# A helical minibinder against copper resistance protein C

An isoleucine on a strand of copper resistance protein C, from Idiomarinaceae, forms a hydrophobic patch with a valine and a loop methionine, bordered by polar and acidic residues. All structures here are computed, and each outcome reflects a modelled interface rather than a measurement.

Target sequence: MFNKTIWAITLWFALALTNIAFAHSAVVFSSPANNSQLSEAPDAIHLEFNEDVRLLALELSGMEQGDVVIDFQRDRQAKDVFHINLPDLADDIYTITWTLIGADGHRVSGDIVFTLSSAG

Starting binder, 86 residues: SAEELAAEAAALQAEFNALLEKFQEQVHKINEAKSLLAEAILDGDKERAAMALAQLRKEQEEMEPIKEDLREVLRKKKENRERMNQ

A model of the two together, with the target as the first chain:
Amino acid sequence: MFNKTIWAITLWFALALTNIAFAHSAVVFSSPANNSQLSEAPDAIHLEFNEDVRLLALELSGMEQGDVVIDFQRDRQAKDVFHINLPDLADDIYTITWTLIGADGHRVSGDIVFTLSSAG
Amino acid sequence: SAEELAAEAAALQAEFNALLEKFQEQVHKINEAKSLLAEAILDGDKERAAMALAQLRKEQEEMEPIKEDLREVLRKKKENRERMNQ
Repeated sequence: MFNKTIWAITLWFALALTNIAFAHSAVVFSSPANNSQLSEAPDAIHLEFNEDVRLLALELSGMEQGDVVIDFQRDRQAKDVFHINLPDLADDIYTITWTLIGADGHRVSGDIVFTLSSAG
Repeated sequence: SAEELAAEAAALQAEFNALLEKFQEQVHKINEAKSLLAEAILDGDKERAAMALAQLRKEQEEMEPIKEDLREVLRKKKENRERMNQ
């Protein structure tokens, strides 16, 4: 009887660990996709979040090029979809980085890495 | 042989994917340090800001060997592709 009770508590704890609640604000779709390897330069960043968020900052950098100027303007209105046009991109490993305020008021940061290689 | 070149391409791709994971992990650490620095500045806490700046510099230094490894794998992948196209 005690062994079954101990196993039940252990199983509950393990299930609780596997169901770790994630932050309220998360990317549910991105273009470019995280870890994607592209042969054609993307013309825009498209981000979708699981809730309305206030996107405070969005930056693009290349491993070799450094910071890339993009036309991002902060909007006070919370929304769940963002589309930002990109300049012409050279081959590089790129990082998209953002900072947002979620519906619960917490500051959350995220990033996406993609590779552009127009080989051939 | 074409079979040897294809095996090499697969091994290089696996190495590249593993390095990209390390690269993104280091991006997370750099961005966390930047966030800590920004918060310390907004709070006017000069001691926290100095600590966050030191952490940011450390994480940026640790990125450099990862970048070098990525450059080397990309070079090898390019050479492999050129041989396969001959």

The binder covers that patch, target I93, V113 and M63, with F16, L20 and F23 from helix 1 and K67 and L70 from helix 2. Around it, binder Q13, N17, Q24, H28 and N31 make hydrogen bonds, and R71 pairs with target E64. Every replacement below is in the binder, and the starting design is the first running best.

Candidate 1. With L to Y at position 20, Q to H at 24, N to L at 31 and L to F at 42, predicted engagement of the target wanes sharply. Binder Y20 leaves target I93 for N35 and V113, while L31 cannot keep the hydrogen bond to target T97. Binder Q13 and F16 also lose contacts, suggesting that the larger ring shifts helix 1.

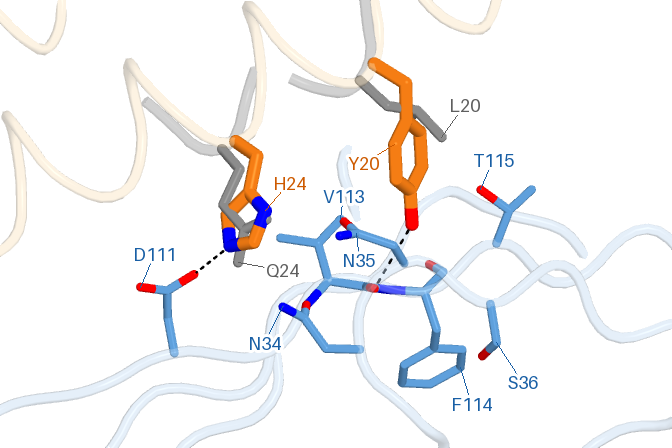
Q to H at 24 and L to Y at 20 near target N35, D111 and V113, with old side chains gray, new ones orange and target residues blue. Throughout, dashed lines are the polar contacts of just the one model drawn; the discussion ignores those that don't recur across predictions.

Candidate 2. Replacing L with W at position 20, F with Y at 23, V with A at 27 and K with I at 67 gives a large predicted regression from the running best. The original residues cover the hydrophobic patch and target T95 and D111. The variant cannot be placed reliably, so crowding by tryptophan is only a possibility.

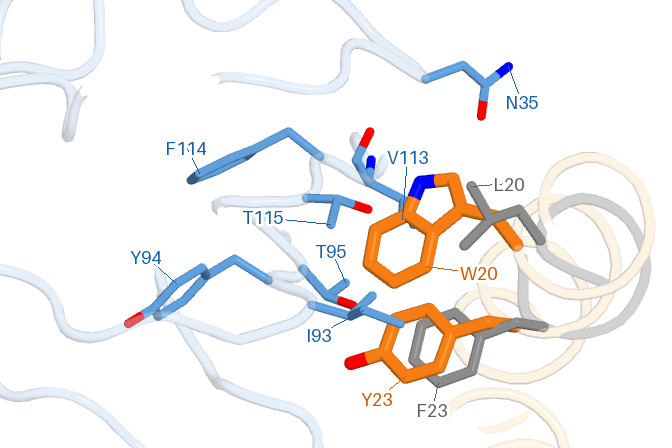
L to W at 20 and F to Y at 23, overlaid on the earlier pose near target I93, T95 and V113.

Candidate 3. For Q to N at position 13 and R to Q at both 71 and 81, modelled binding deteriorates. The shorter N13 no longer reaches target Q37, and Q71 holds target E64 by a hydrogen bond in place of a salt bridge. A faint contact with target A119 also goes. Weaker polar anchoring plausibly explains the decline.

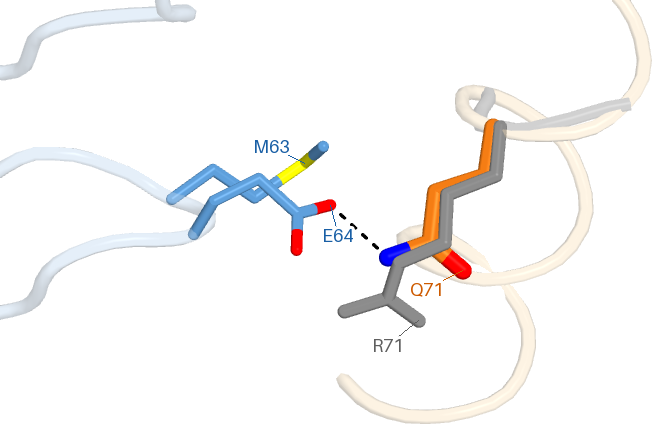
R to Q at 71, beside target M63 and E64.

Candidate 4. The variant with Q to T at position 13, F to Q at 16 and F to I at 23 is predicted to be a much weaker binder than the running best. Its placement is uncertain. Both rings that lay against target I93 are gone, as is a glutamine that bonded to target Q37, which may leave helix 1 too little grip.

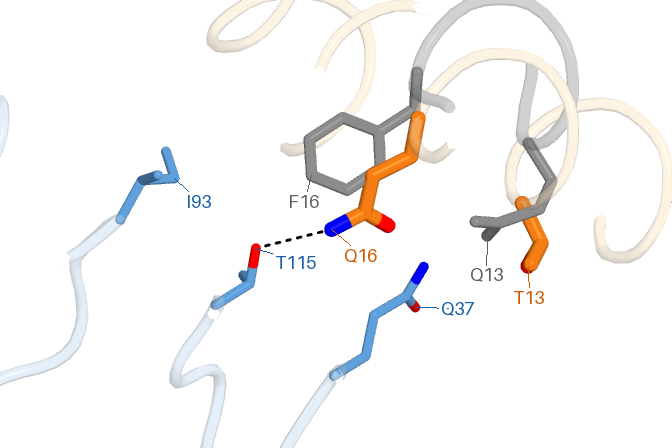
F to Q at 16 and Q to T at 13, with target Q37, I93 and T115.

Candidate 5. With N to R at position 31, E to Q at 39 and L to R at 42, computed engagement intensifies. Binder N31 bonded to target T97; the longer, positive R31 bonds to target S109, rests against G110 and forms a salt bridge with D111. This may outweigh placing binder R42 near the like charge of target R107, though no replacement is tested alone. All three carry forward.

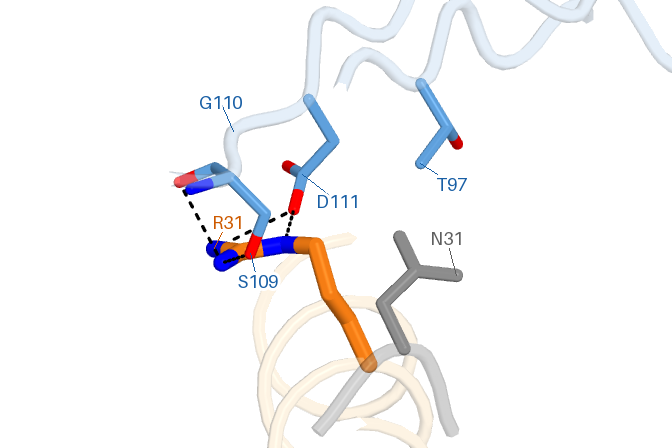
N to R at 31, with target T97, S109, G110 and D111.

Candidate 6. The combination of F to R at position 16, N to H at 17, F to T at 23 and R to P at 31 marks a steep predicted regression. No dependable pose emerges. The replacements remove two rings from the patch and the arginine paired with target D111, and proline probably distorts helix 1.

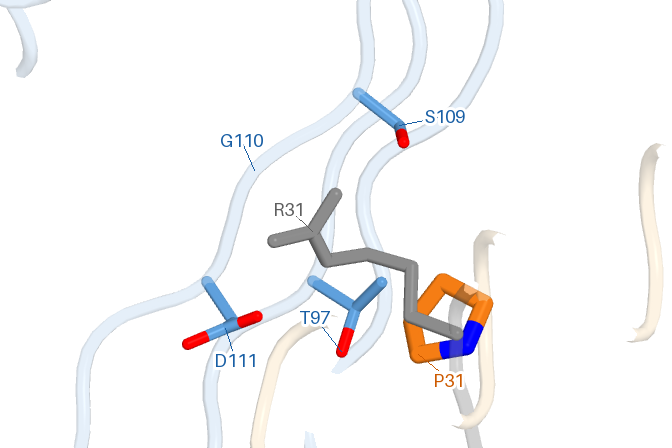
R to P at 31, overlaid on the earlier pose near target S109 and D111.

Candidate 7. For F to Q at position 16, F to Y at 23, R to Q at 31 and R to A at 42, predicted binding persists about unchanged. Binder Y23 keeps the ring contacts with target M63, I93 and V113, but Q16 only grazes the target, and Q31 trades the salt bridge for contact with target T97. Removing the charge near target R107 might compensate. The running best stays.

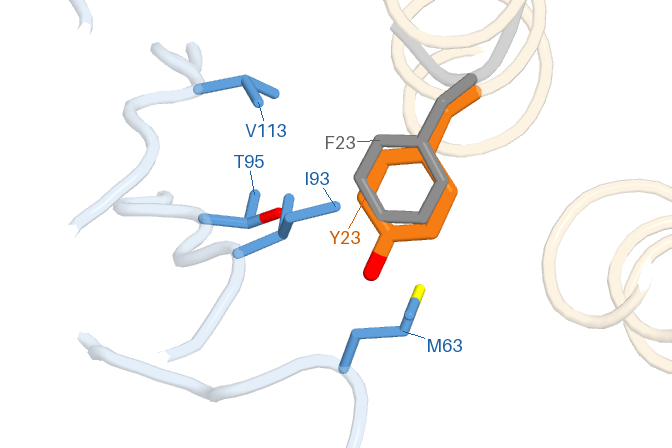
F to Y at 23, among target M63, I93, T95 and V113.

Candidate 8. The variant with L to F at position 20, R to K at 31, R to Y at 42 and R to A at 81 is expected to bind far more weakly. Binder F20 spreads onto target N35, V113 and F114. Meanwhile, target D111 loses its salt bridge to position 31 and its hydrogen bonds from binder Q24 and H28. As in candidate 1, bulk at 20 may disturb contacts along the helix.

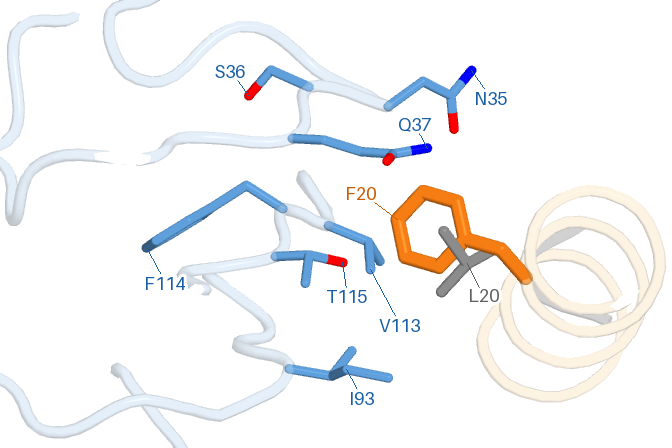
L to F at 20, with target N35, I93, V113 and F114.

Candidate 9. With R to L at position 42, D to N at 43 and E to A at 62, modelled engagement wanes. None of the new side chains holds a lasting contact, and the like-charge pairing with target R107 disappears. The contacts do not explain this decline.

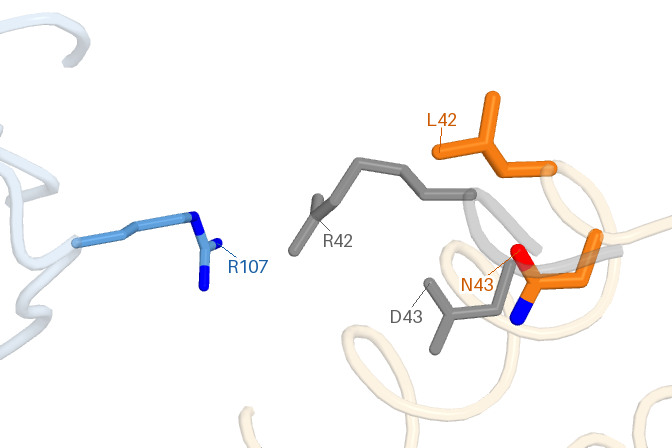
R to L at 42 and D to N at 43, with target R107.

Candidate 10. Together, F to Y at position 23, Q to M at 24, R to M at 31 and A to T at 38 give a predicted improvement on the running best. Binder Y23 preserves the ring contacts, and the methionines exchange polar bonds for packing: M24 against target N35 and V113, M31 against target T97 and D111. Binder T38 makes no stable contact, and V27 leaves target T95. Flexible nonpolar chains may fit this strand surface well, although the credit cannot be divided. All four carry forward.

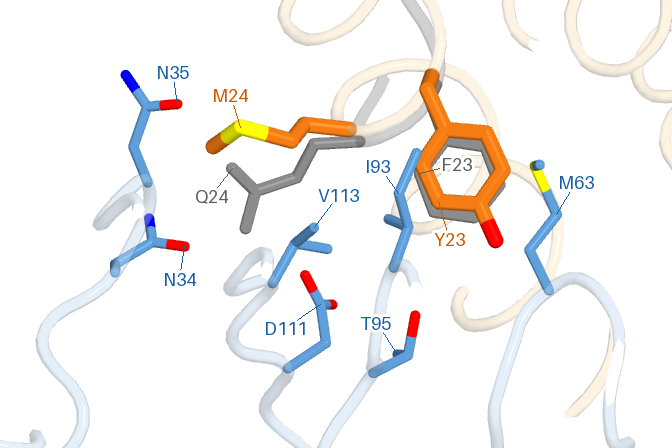
F to Y at 23 and Q to M at 24, with target N35, M63, I93 and V113.

Candidate 11. For N to H at position 17, L to D at 20 and Y to I at 23, computed binding deteriorates severely. The old residues bonded to target Q37 and covered I93; the new ones cannot be located with confidence. Burying aspartate against a hydrophobic patch is likely costly, as is losing the neighbouring ring.

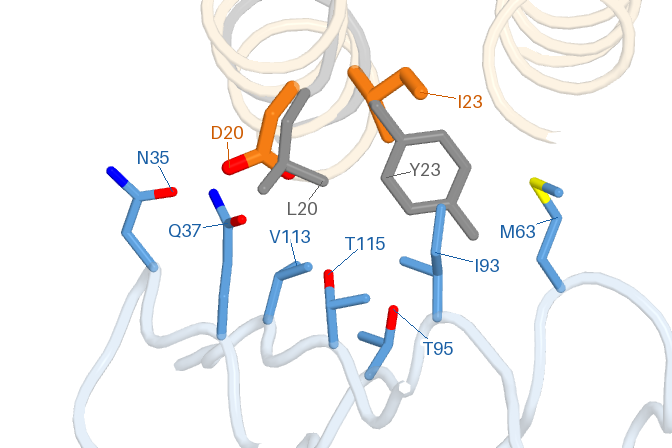
L to D at 20 and Y to I at 23, overlaid on the earlier pose near target M63, I93 and V113.

Candidate 12. The variant with Q to S at position 13, Y to L at 23, L to I at 70 and R to E at 81 is modelled as a much weaker binder. Where binder Y23 spanned the patch, L23 only brushes target I93, and I70 retains target M63 but loses I93. The hydrogen bonds to target Q37 vanish too. Hydrophobic character apparently needs suitable reach and shape here.

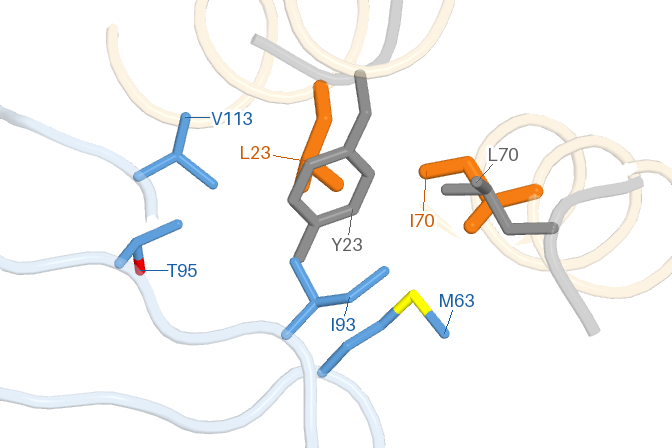
Y to L at 23 and L to I at 70, with target M63, I93 and V113.

Candidate 13. With H to R at position 28, I to V at 30, M to Q at 31 and R to A at 42, predicted engagement wanes. Binder R28 gains a salt bridge with target D111, but Q31 touches only target T97 and A42 lets go of target R107. Binder F16 and N17 lose target Q37, and Y23 loses target V113. These scattered losses seem to outweigh the new charge pair.

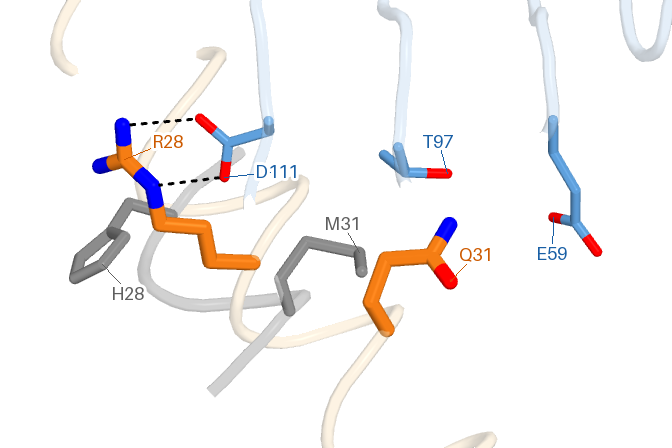
M to Q at 31 and H to R at 28, with target E59, T97 and D111.

Candidate 14. The set of F to Y at position 16, Y to T at 23, L to E at 70 and R to K at 81 brings a large computed regression. The pose is unreliable, so any explanation is tentative. Threonine is probably too small to span the patch, and glutamate introduces charge where leucine covered target M63 and I93.

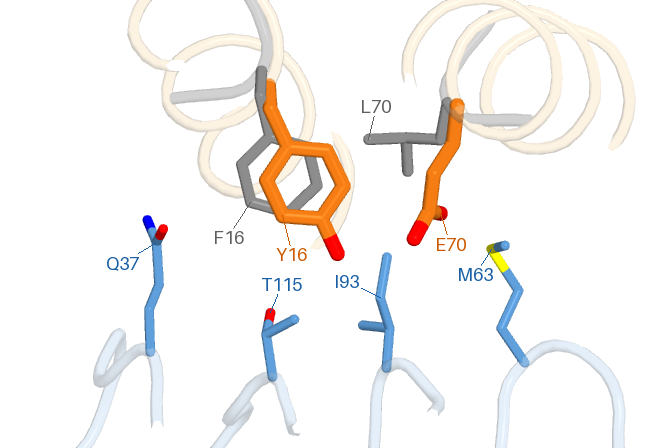
F to Y at 16 and L to E at 70, overlaid on the earlier pose near target Q37, M63 and I93.

Candidate 15. For V to H at position 27, K to Y at 67, L to Y at 70 and L to M at 74, expected binding deteriorates greatly. Binder V27 lay against target D111, while K67 and L70 shared target M63. Three new rings may overcrowd these spaces, but there is no trustworthy pose to confirm it.

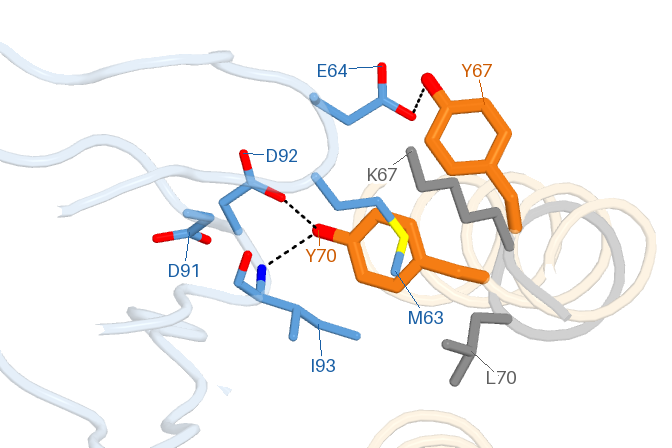
L to Y at 70 and K to Y at 67, with target M63, E64 and I93.

Candidate 16. The variant with Q to A at position 13, N to Y at 17 and R to D at 71 is predicted to bind far more weakly. Binder Y17 bonds to target Q37 and the backbone of N35, but A13 loses its hydrogen bond and F16 slips off target I93. Binder D71 puts a negative charge beside target E64, probably turning attraction into repulsion.

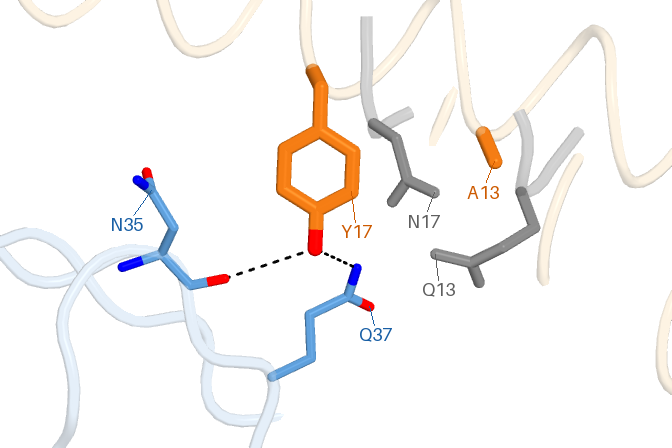
N to Y at 17 and Q to A at 13, with target N35 and Q37.

The best design overall is candidate 10, which has a confidently modelled interface and is predicted to bind better than the start. It differs from the start by Y23, M24, M31, T38, Q39 and R42.

Final binder: SAEELAAEAAALQAEFNALLEKYMEQVHKIMEAKSLLTQAIRDGDKERAAMALAQLRKEQEEMEPIKEDLREVLRKKKENRERMNQ

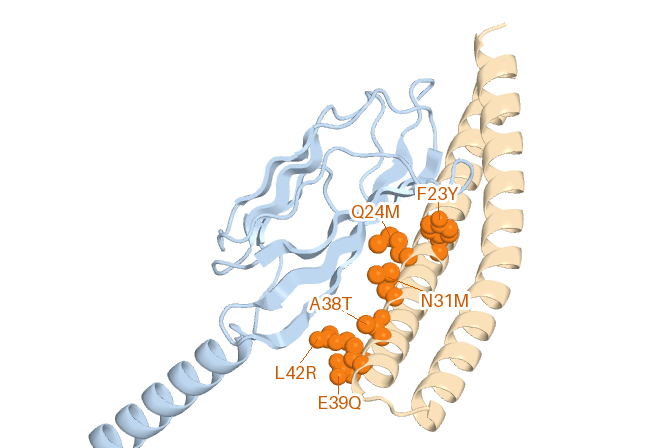
The whole final complex, with the target pale blue, the binder pale orange and side chains that differ from the start as orange spheres.

The predictions favor a closely fitted hydrophobic cover over target M63, I93 and V113: an aromatic ring, F or Y, at binder position 23, with leucines at 20 and 70. Every candidate that removes the ring or replaces either leucine fares far worse, though always alongside other replacements. Binder F16 extends the cover, but glutamine is tolerated there in one combination.

Around the patch, the predictions favor amides at binder 13 and 17 for target Q37, and arginine at 71 for target E64. Long side chains suit position 31 near target D111, either arginine or, in the best design, methionine accompanied by another at 24. Binder R42 is acceptable despite its like-charged neighbour. The things to avoid are rings or acids at 20 and 70, an acid at 71, proline within helix 1, and new contacts gained at the expense of established ones along the helix.